# Minibinder variants against the PPC domain of AT-hook motif nuclear-localized protein 25

The target is the PPC domain of AT-hook motif nuclear-localized protein 25 from Arabidopsis thaliana.

Target sequence: PNVLRSHVLEVTSGSDISEAVSTYATRRGCGVCIISGTGAVTNVTIRQPAAPAGGGVITLHGRFDILSLTGTALPPPAPPGAGGLTVYLAGGQGQVVGGNVAGSLIASGPVVLMAASFANAVYDRLPIEEEETPPPRTTGVQQQQPE

Starting binder sequence: GATEEEEKQFEEIMDLIKKVAEEDAKRLLDHLKSSPGGTDEFLEKAKFAIGEMKKDDLKIYDKLTSLFERNN

This is the structural model for those sequences.
């Protein structure tokens, strides 16, 4: 059931990468691990890992080349905190800035992602007894849909 | 167990992770060369950034390995 597939995904300029990856995972009904991202981004909102008190969220203005982009996106339903992206960016004068994506991450020019898809564990609720269905109510058959 | 095709896909993905990690490290080191600081600052920045990127790569590697082994 956990068949791994690799993908090359292009996020068009102006699109939010985090939203695009989440939408892709949702449409495919599978988890997606981002292994690589190349290109540039703007309007980046991150939570820095070294912030005192556990978490400054900052927005970076300007355009930054991606040094690394990794993470996961899971289709609903997903455990809390089970997905997210981490990015490290090239700043001026050799600086490196990055952290967990906590808001926008906008492609500035095309961004190419290398990804692997996988099936998430399935949490089925089984009121699918023949129960109350078609008549609706107490007993009936329910179509099972893969997620 | 896993079919031959599933094992091939897994190995290709694991190889991809390794290649990406090497290319990301190269890009990082090239970027750090534009830093105005001296050798000690370069090494400190490189150790920190490579260390953080490796942690993320290992999380992906471990997750995919676990998923593949359970599909065994």

All structures and outcomes here are computed rather than measured, so real binding may differ.

Round 1. With the starting design as the baseline, L32V is expected to be a weaker binder, though with some doubt. In the binder's first helix, leucine and valine alike only graze target Gly94 and Val96, so the local contacts do not explain the result. Elsewhere, some contacts form, while binder Glu52 and Asp56 lose theirs with target Tyr88 and Thr86.

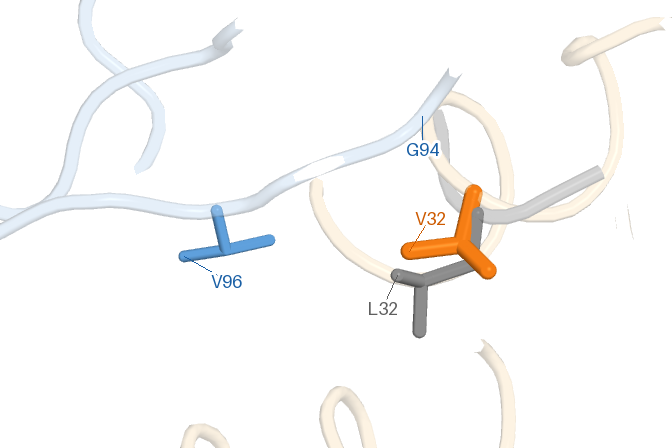
L32V beside target Gly94 and Val96, with the old side chain in gray, the new one in orange and target residues in blue. In every panel, a dashed line is a polar contact in that particular model; the text counts only contacts that most of the models share.

Round 2. P36K is expected to give a far weaker binder. Pro36, in the loop between the binder's helices, rests against target Gln93; with lysine there, the binder cannot be placed reliably. Proline restricts the backbone, so it may hold the loop in a shape that fits the target.

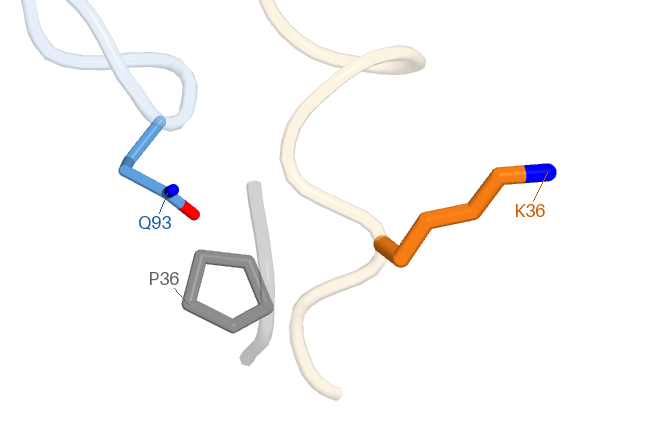
P36K with target Gln93.

Round 3. The L32Y variant is expected to be a much weaker binder. Tyrosine makes fuller contact with target Val96 than leucine does, but neighboring binder His31 loses its hydrogen bond to the backbone of target Gly91. The bulky ring may gain its contact at the cost of displacing that histidine.

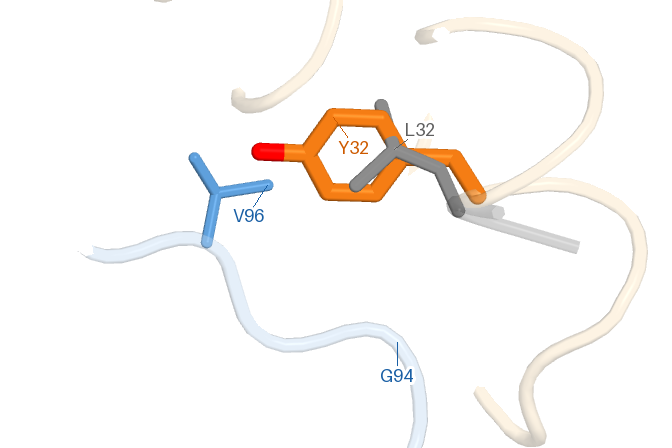
L32Y with target Gly94 and Val96.

Round 4. With H31N, a far weaker binder is expected. His31, in the binder's first helix, lies against target Leu67, Ala90 and Gly94 and hydrogen-bonds to the backbone of target Gly91 and Gln95. The asparagine variant has no dependable bound arrangement. An amide can form hydrogen bonds too, but probably cannot match the ring's reach and packing.

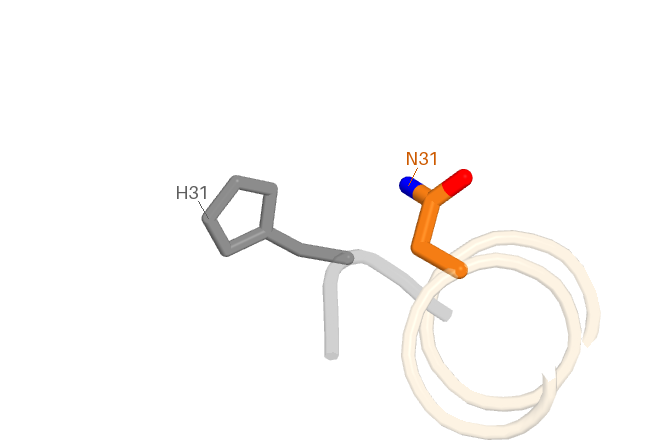
H31N, with the old binder overlaid on the new pose and no target residue near enough to draw.

Round 5. K45N is expected to make the design a much weaker binder. Lys45, in the binder's second helix, only brushes target Gln93, Gly94 and Gln95, yet the whole complex becomes uncertain with asparagine. Such light contacts explain little; asparagine's poorer fit to a helix may contribute.

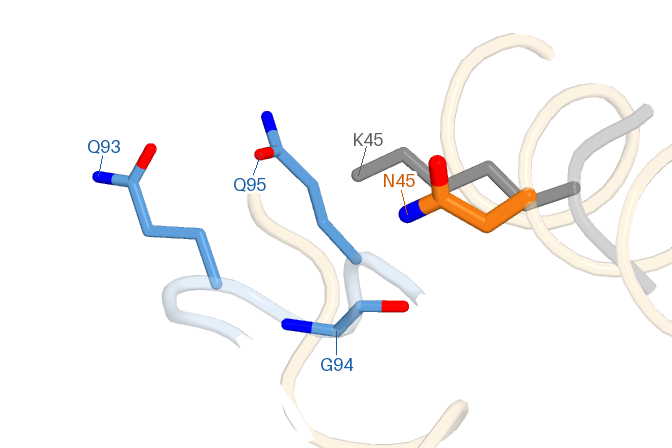
K45N near target Gln93, Gly94 and Gln95.

Round 6. For L32N, the expectation is a far weaker binder. Leucine's light contact with target Gly94 and Val96 gives way to a complex with no well-defined placement. Together with the valine and tyrosine results, this suggests that binder position 32 needs both leucine's hydrophobicity and its shape, perhaps to support the end of the helix.

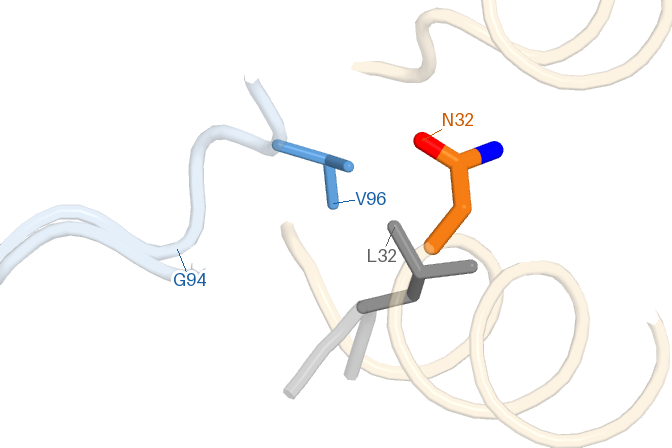
L32N with target Gly94 and Val96.

Round 7. The design carrying H31I is expected to be a far weaker binder. Isoleucine's side chain cannot replace the hydrogen bonds to the backbone of target Gly91 and Gln95, and no reliable docking emerges. Since neither an amide nor a hydrocarbon serves here, histidine's combination of a flat ring and polar nitrogens seems to matter.

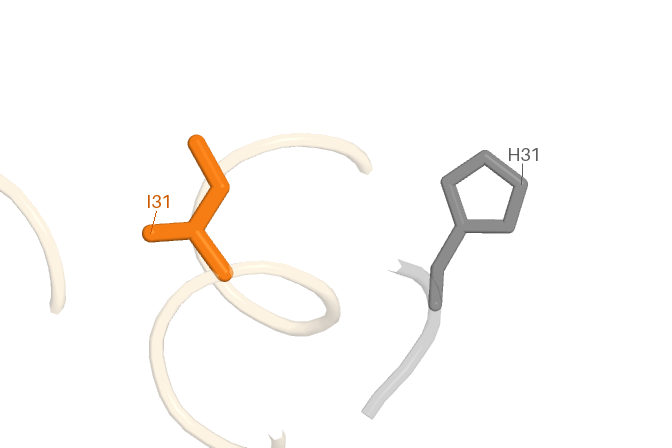
H31I, with the old binder overlaid on the new pose and no target residue within drawing range.

Round 8. N71L is expected to yield a weaker binder. Near the end of the second helix, binder Asn71 touches target Asn2 and hydrogen-bonds to its backbone. Leucine keeps the contact but loses the bond, a plausible cause. Farther away, binder Glu52 and Met53 separate from target Tyr88 and Ser68. The starting design remains the baseline.

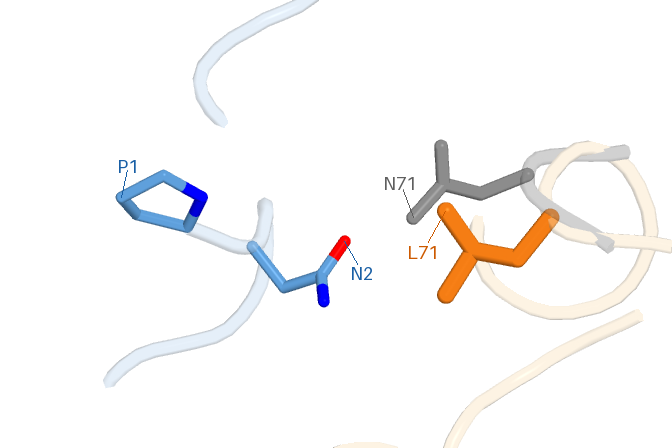
N71L with target Pro1 and Asn2.

Round 9. With K63F, the design is expected to be a stronger binder. Lys63, in the binder's second helix, lies against target Phe118; phenylalanine keeps that contact and also reaches target Thr72. An aromatic ring probably covers this part of the target's strands better than a flexible, charged chain. K63F joins the baseline.

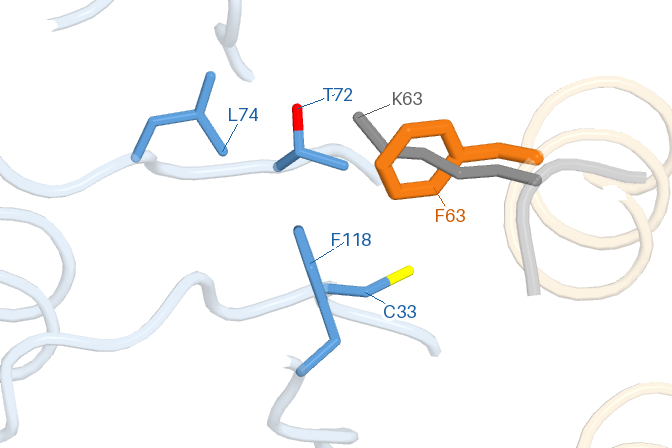
K63F among target Cys33, Thr72, Leu74 and Phe118.

Round 10. E52W is expected to be a much weaker binder than the new baseline. Glu52, in the binder's second helix, contacts target Tyr88, and tryptophan adds target Pro49. However, binder Met53 loses target Ser68 and Tyr88, and binder Asp24 also loses Ser68. The large ring may disturb how the helices sit on the target.

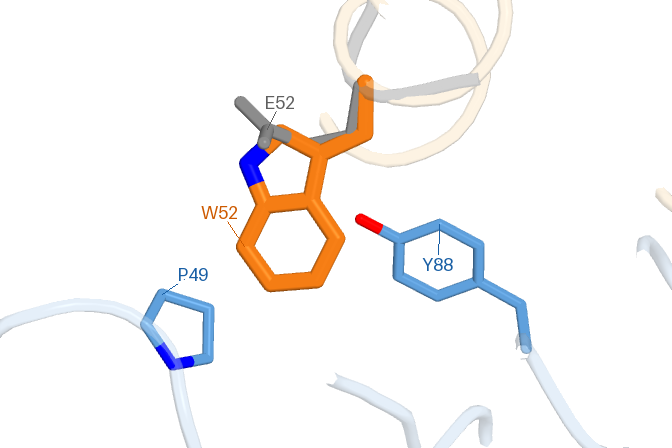
E52W with target Pro49 and Tyr88, the old binder overlaid on the new pose.

Round 11. The E52L substitution is expected to produce a weaker binder. Leucine also adds target Pro49 to the existing Tyr88 contact, and binder Met53 again comes away from target Ser68. Extra hydrophobic contact at this position appears not to repay the disruption nearby or the loss of glutamate's charge.

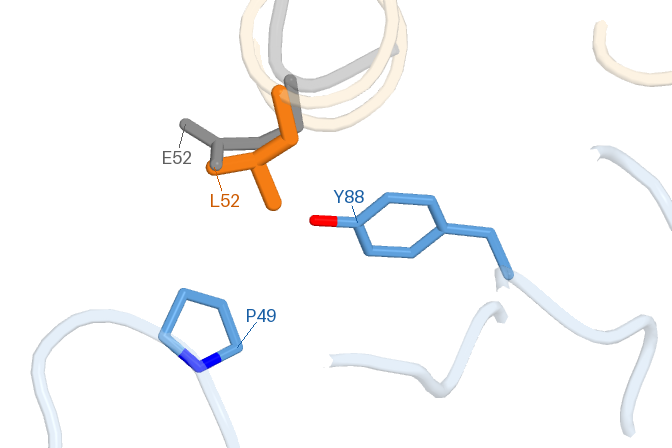
E52L with target Pro49 and Tyr88.

Round 12. From E6Y, a weaker binder is expected. Early in the first helix, binder Glu6 touches target Asn2, whereas tyrosine spreads across target Asn2, Val3 and Leu4. Binder Gln9 gains a hydrogen bond to the target backbone, but binder Ile13 trades target Leu4 and Arg5 for Ser6. That shift may outweigh the gains.

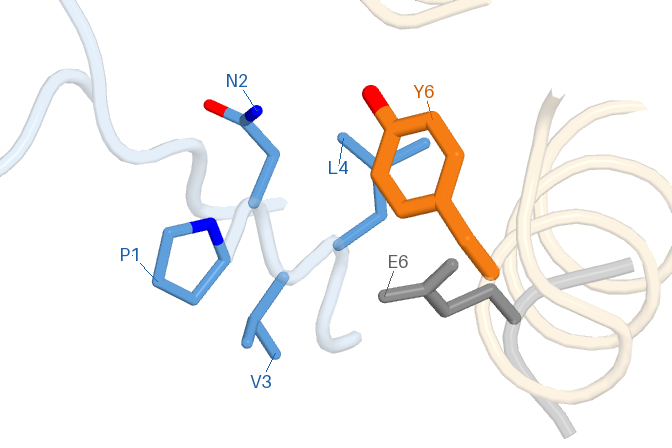
E6Y along target Pro1, Asn2, Val3 and Leu4.

Round 13. The F42Q variant is expected to be a stronger binder. Phe42, in the binder's second helix, has no consistent contact with the target, while glutamine hydrogen-bonds to the backbone of target Gln93. The amide probably helps secure the same region that binder His31 engages, in a way a phenyl ring cannot. The baseline becomes F42Q/K63F.

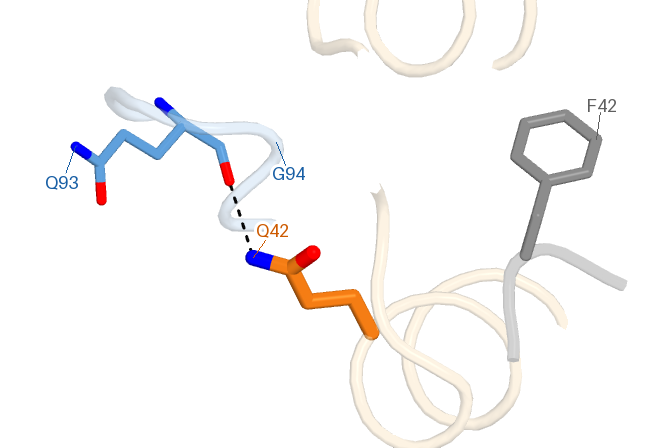
F42Q with target Gln93 and Gly94, the old binder overlaid on the new pose.

Round 14. D57F is expected to give a stronger binder. Asp57, in the binder's second helix, scarcely reaches target Thr70; phenylalanine settles against it, with no contacts changing elsewhere. The likely benefit is covering more of the target's strand surface while removing a charge that is costly to bury. F42Q/D57F/K63F is carried forward.

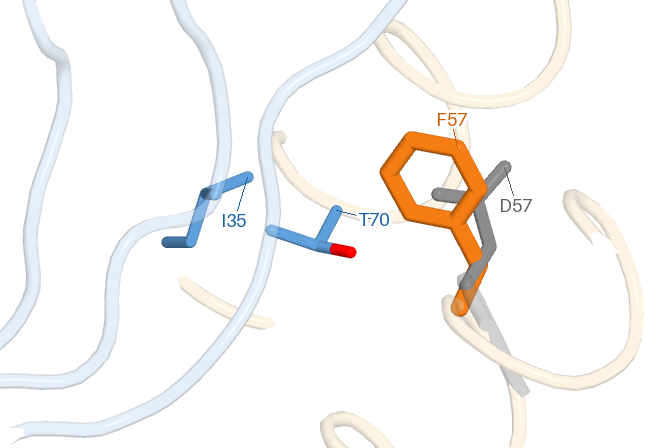
D57F with target Ile35 and Thr70.

Round 15. With F57V, the design is expected to be a weaker binder. Valine gives up the contact with target Thr70 and finds no lasting replacement. Despite some gains elsewhere, binder Ile60 and Phe63 also lose target Ile35 and Thr72. Hydrophobicity alone seems insufficient here, as the side chain must also be long enough to reach.

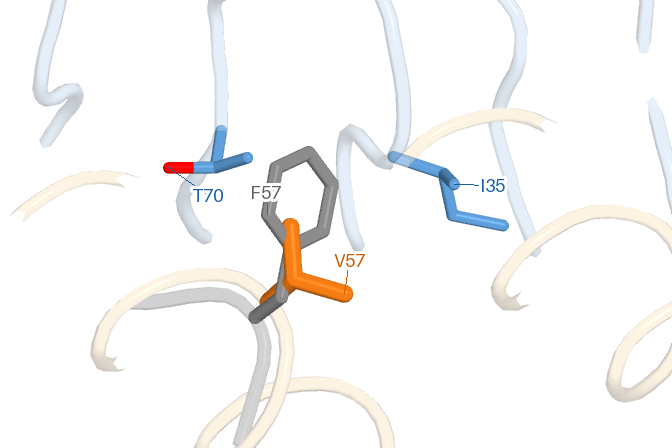
F57V with target Ile35 and Thr70.

Round 16. E52W, now made on the F42Q/D57F/K63F baseline, is expected to be a weaker binder, although this is not certain. Glutamate already touches target Pro49 and Tyr88 in this background, and tryptophan adds target Ala50. Hydrogen bonds form elsewhere, but binder Gln42 loses its bond to target Gln93, and binder Ala49 leaves target Tyr88. Again, a local gain seems to be offset by rearrangement.

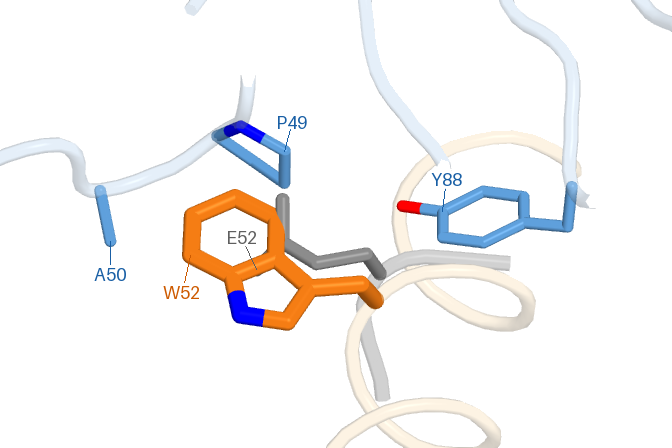
E52W with target Pro49, Ala50 and Tyr88.

Round 17. V20T is expected to bind about as strongly as the baseline. In the binder's first helix, valine and threonine both sit against target Ile35 and Ser36. Their similar branched shapes probably explain the tolerance, with the hydroxyl bringing no evident advantage. The baseline keeps valine.

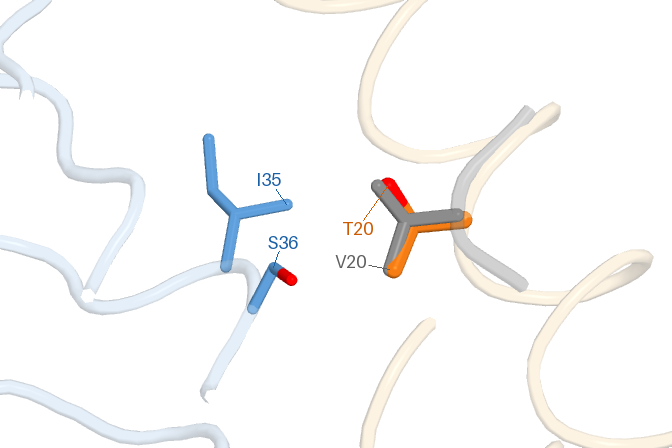
V20T with target Ile35 and Ser36.

Round 18. For M53Q, a weaker binder is expected. Met53, in the binder's second helix, fits against target Ser68 and Tyr88, which glutamine only skims. The side chains are similar in length, so methionine's nonpolar character is probably what suits the surface beside the tyrosine ring. Methionine stays.

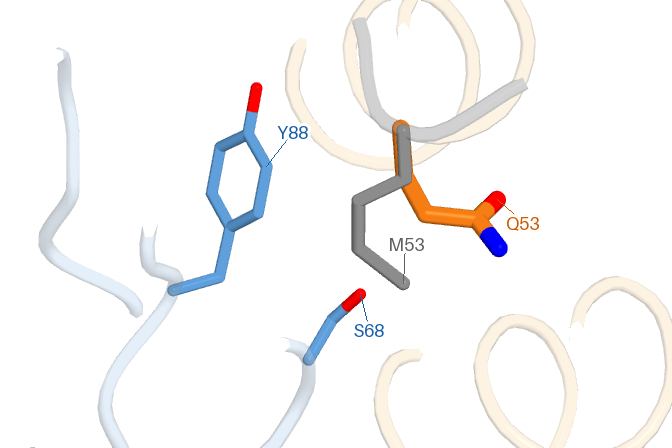
M53Q with target Ser68 and Tyr88.

Round 19. I13R is expected to make a far weaker binder. Ile13, in the binder's first helix, nestles among target Leu4, Arg5, Ser6 and Ala116, and arginine retains only Leu4. Binder Leu16, Val20 and Asp24 also lose contacts along the helix. A long, positive side chain probably fits poorly in this snug site near target Arg5. The baseline is unchanged.

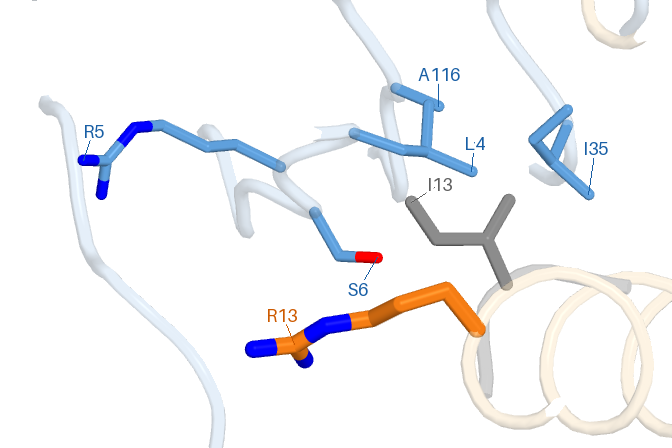
I13R among target Leu4, Arg5, Ser6, Ile35 and Ala116.

The best design overall is F42Q/D57F/K63F. It has a confidently predicted interface and is expected to be a far stronger binder than the starting design.

Final binder sequence: GATEEEEKQFEEIMDLIKKVAEEDAKRLLDHLKSSPGGTDEQLEKAKFAIGEMKKDFLKIYDFLTSLFERNN

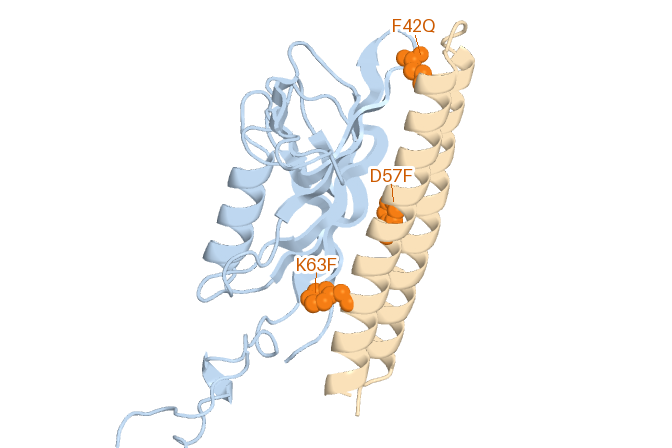
The whole final complex, with the target in pale blue, the binder in pale orange and the side chains of F42Q/D57F/K63F as orange spheres.

The predictions favor a binder that lays two helices across the target's strands with a mostly hydrophobic face. In the first helix, binder position 13 favors isoleucine over arginine against target Leu4 and Ala116, and position 20 accepts a small branched residue, valine or threonine. In the second, the preference is for methionine at 53 beside target Tyr88, and for phenylalanine at 57 and 63, reaching target Thr70 and the Thr72 and Phe118 patch respectively.

Where the target offers its backbone, the predictions favor polar partners: binder His31 for target Gly91 and Gln95, binder Gln42 for target Gln93, and binder Asn71 near target Asn2, although that last hydrogen bond is not seen in the final complex. Binder Leu32, Pro36 and Lys45 are best retained despite their modest direct contact.

The predictions disfavor replacing binder His31 with asparagine or isoleucine, putting a positive charge at 13 or an amide at 53, and shrinking 57 to valine. They also disfavor swapping the binder's glutamates at 6 and 52 for bulky hydrophobic or aromatic residues, which touch more of the target locally while contacts slip elsewhere.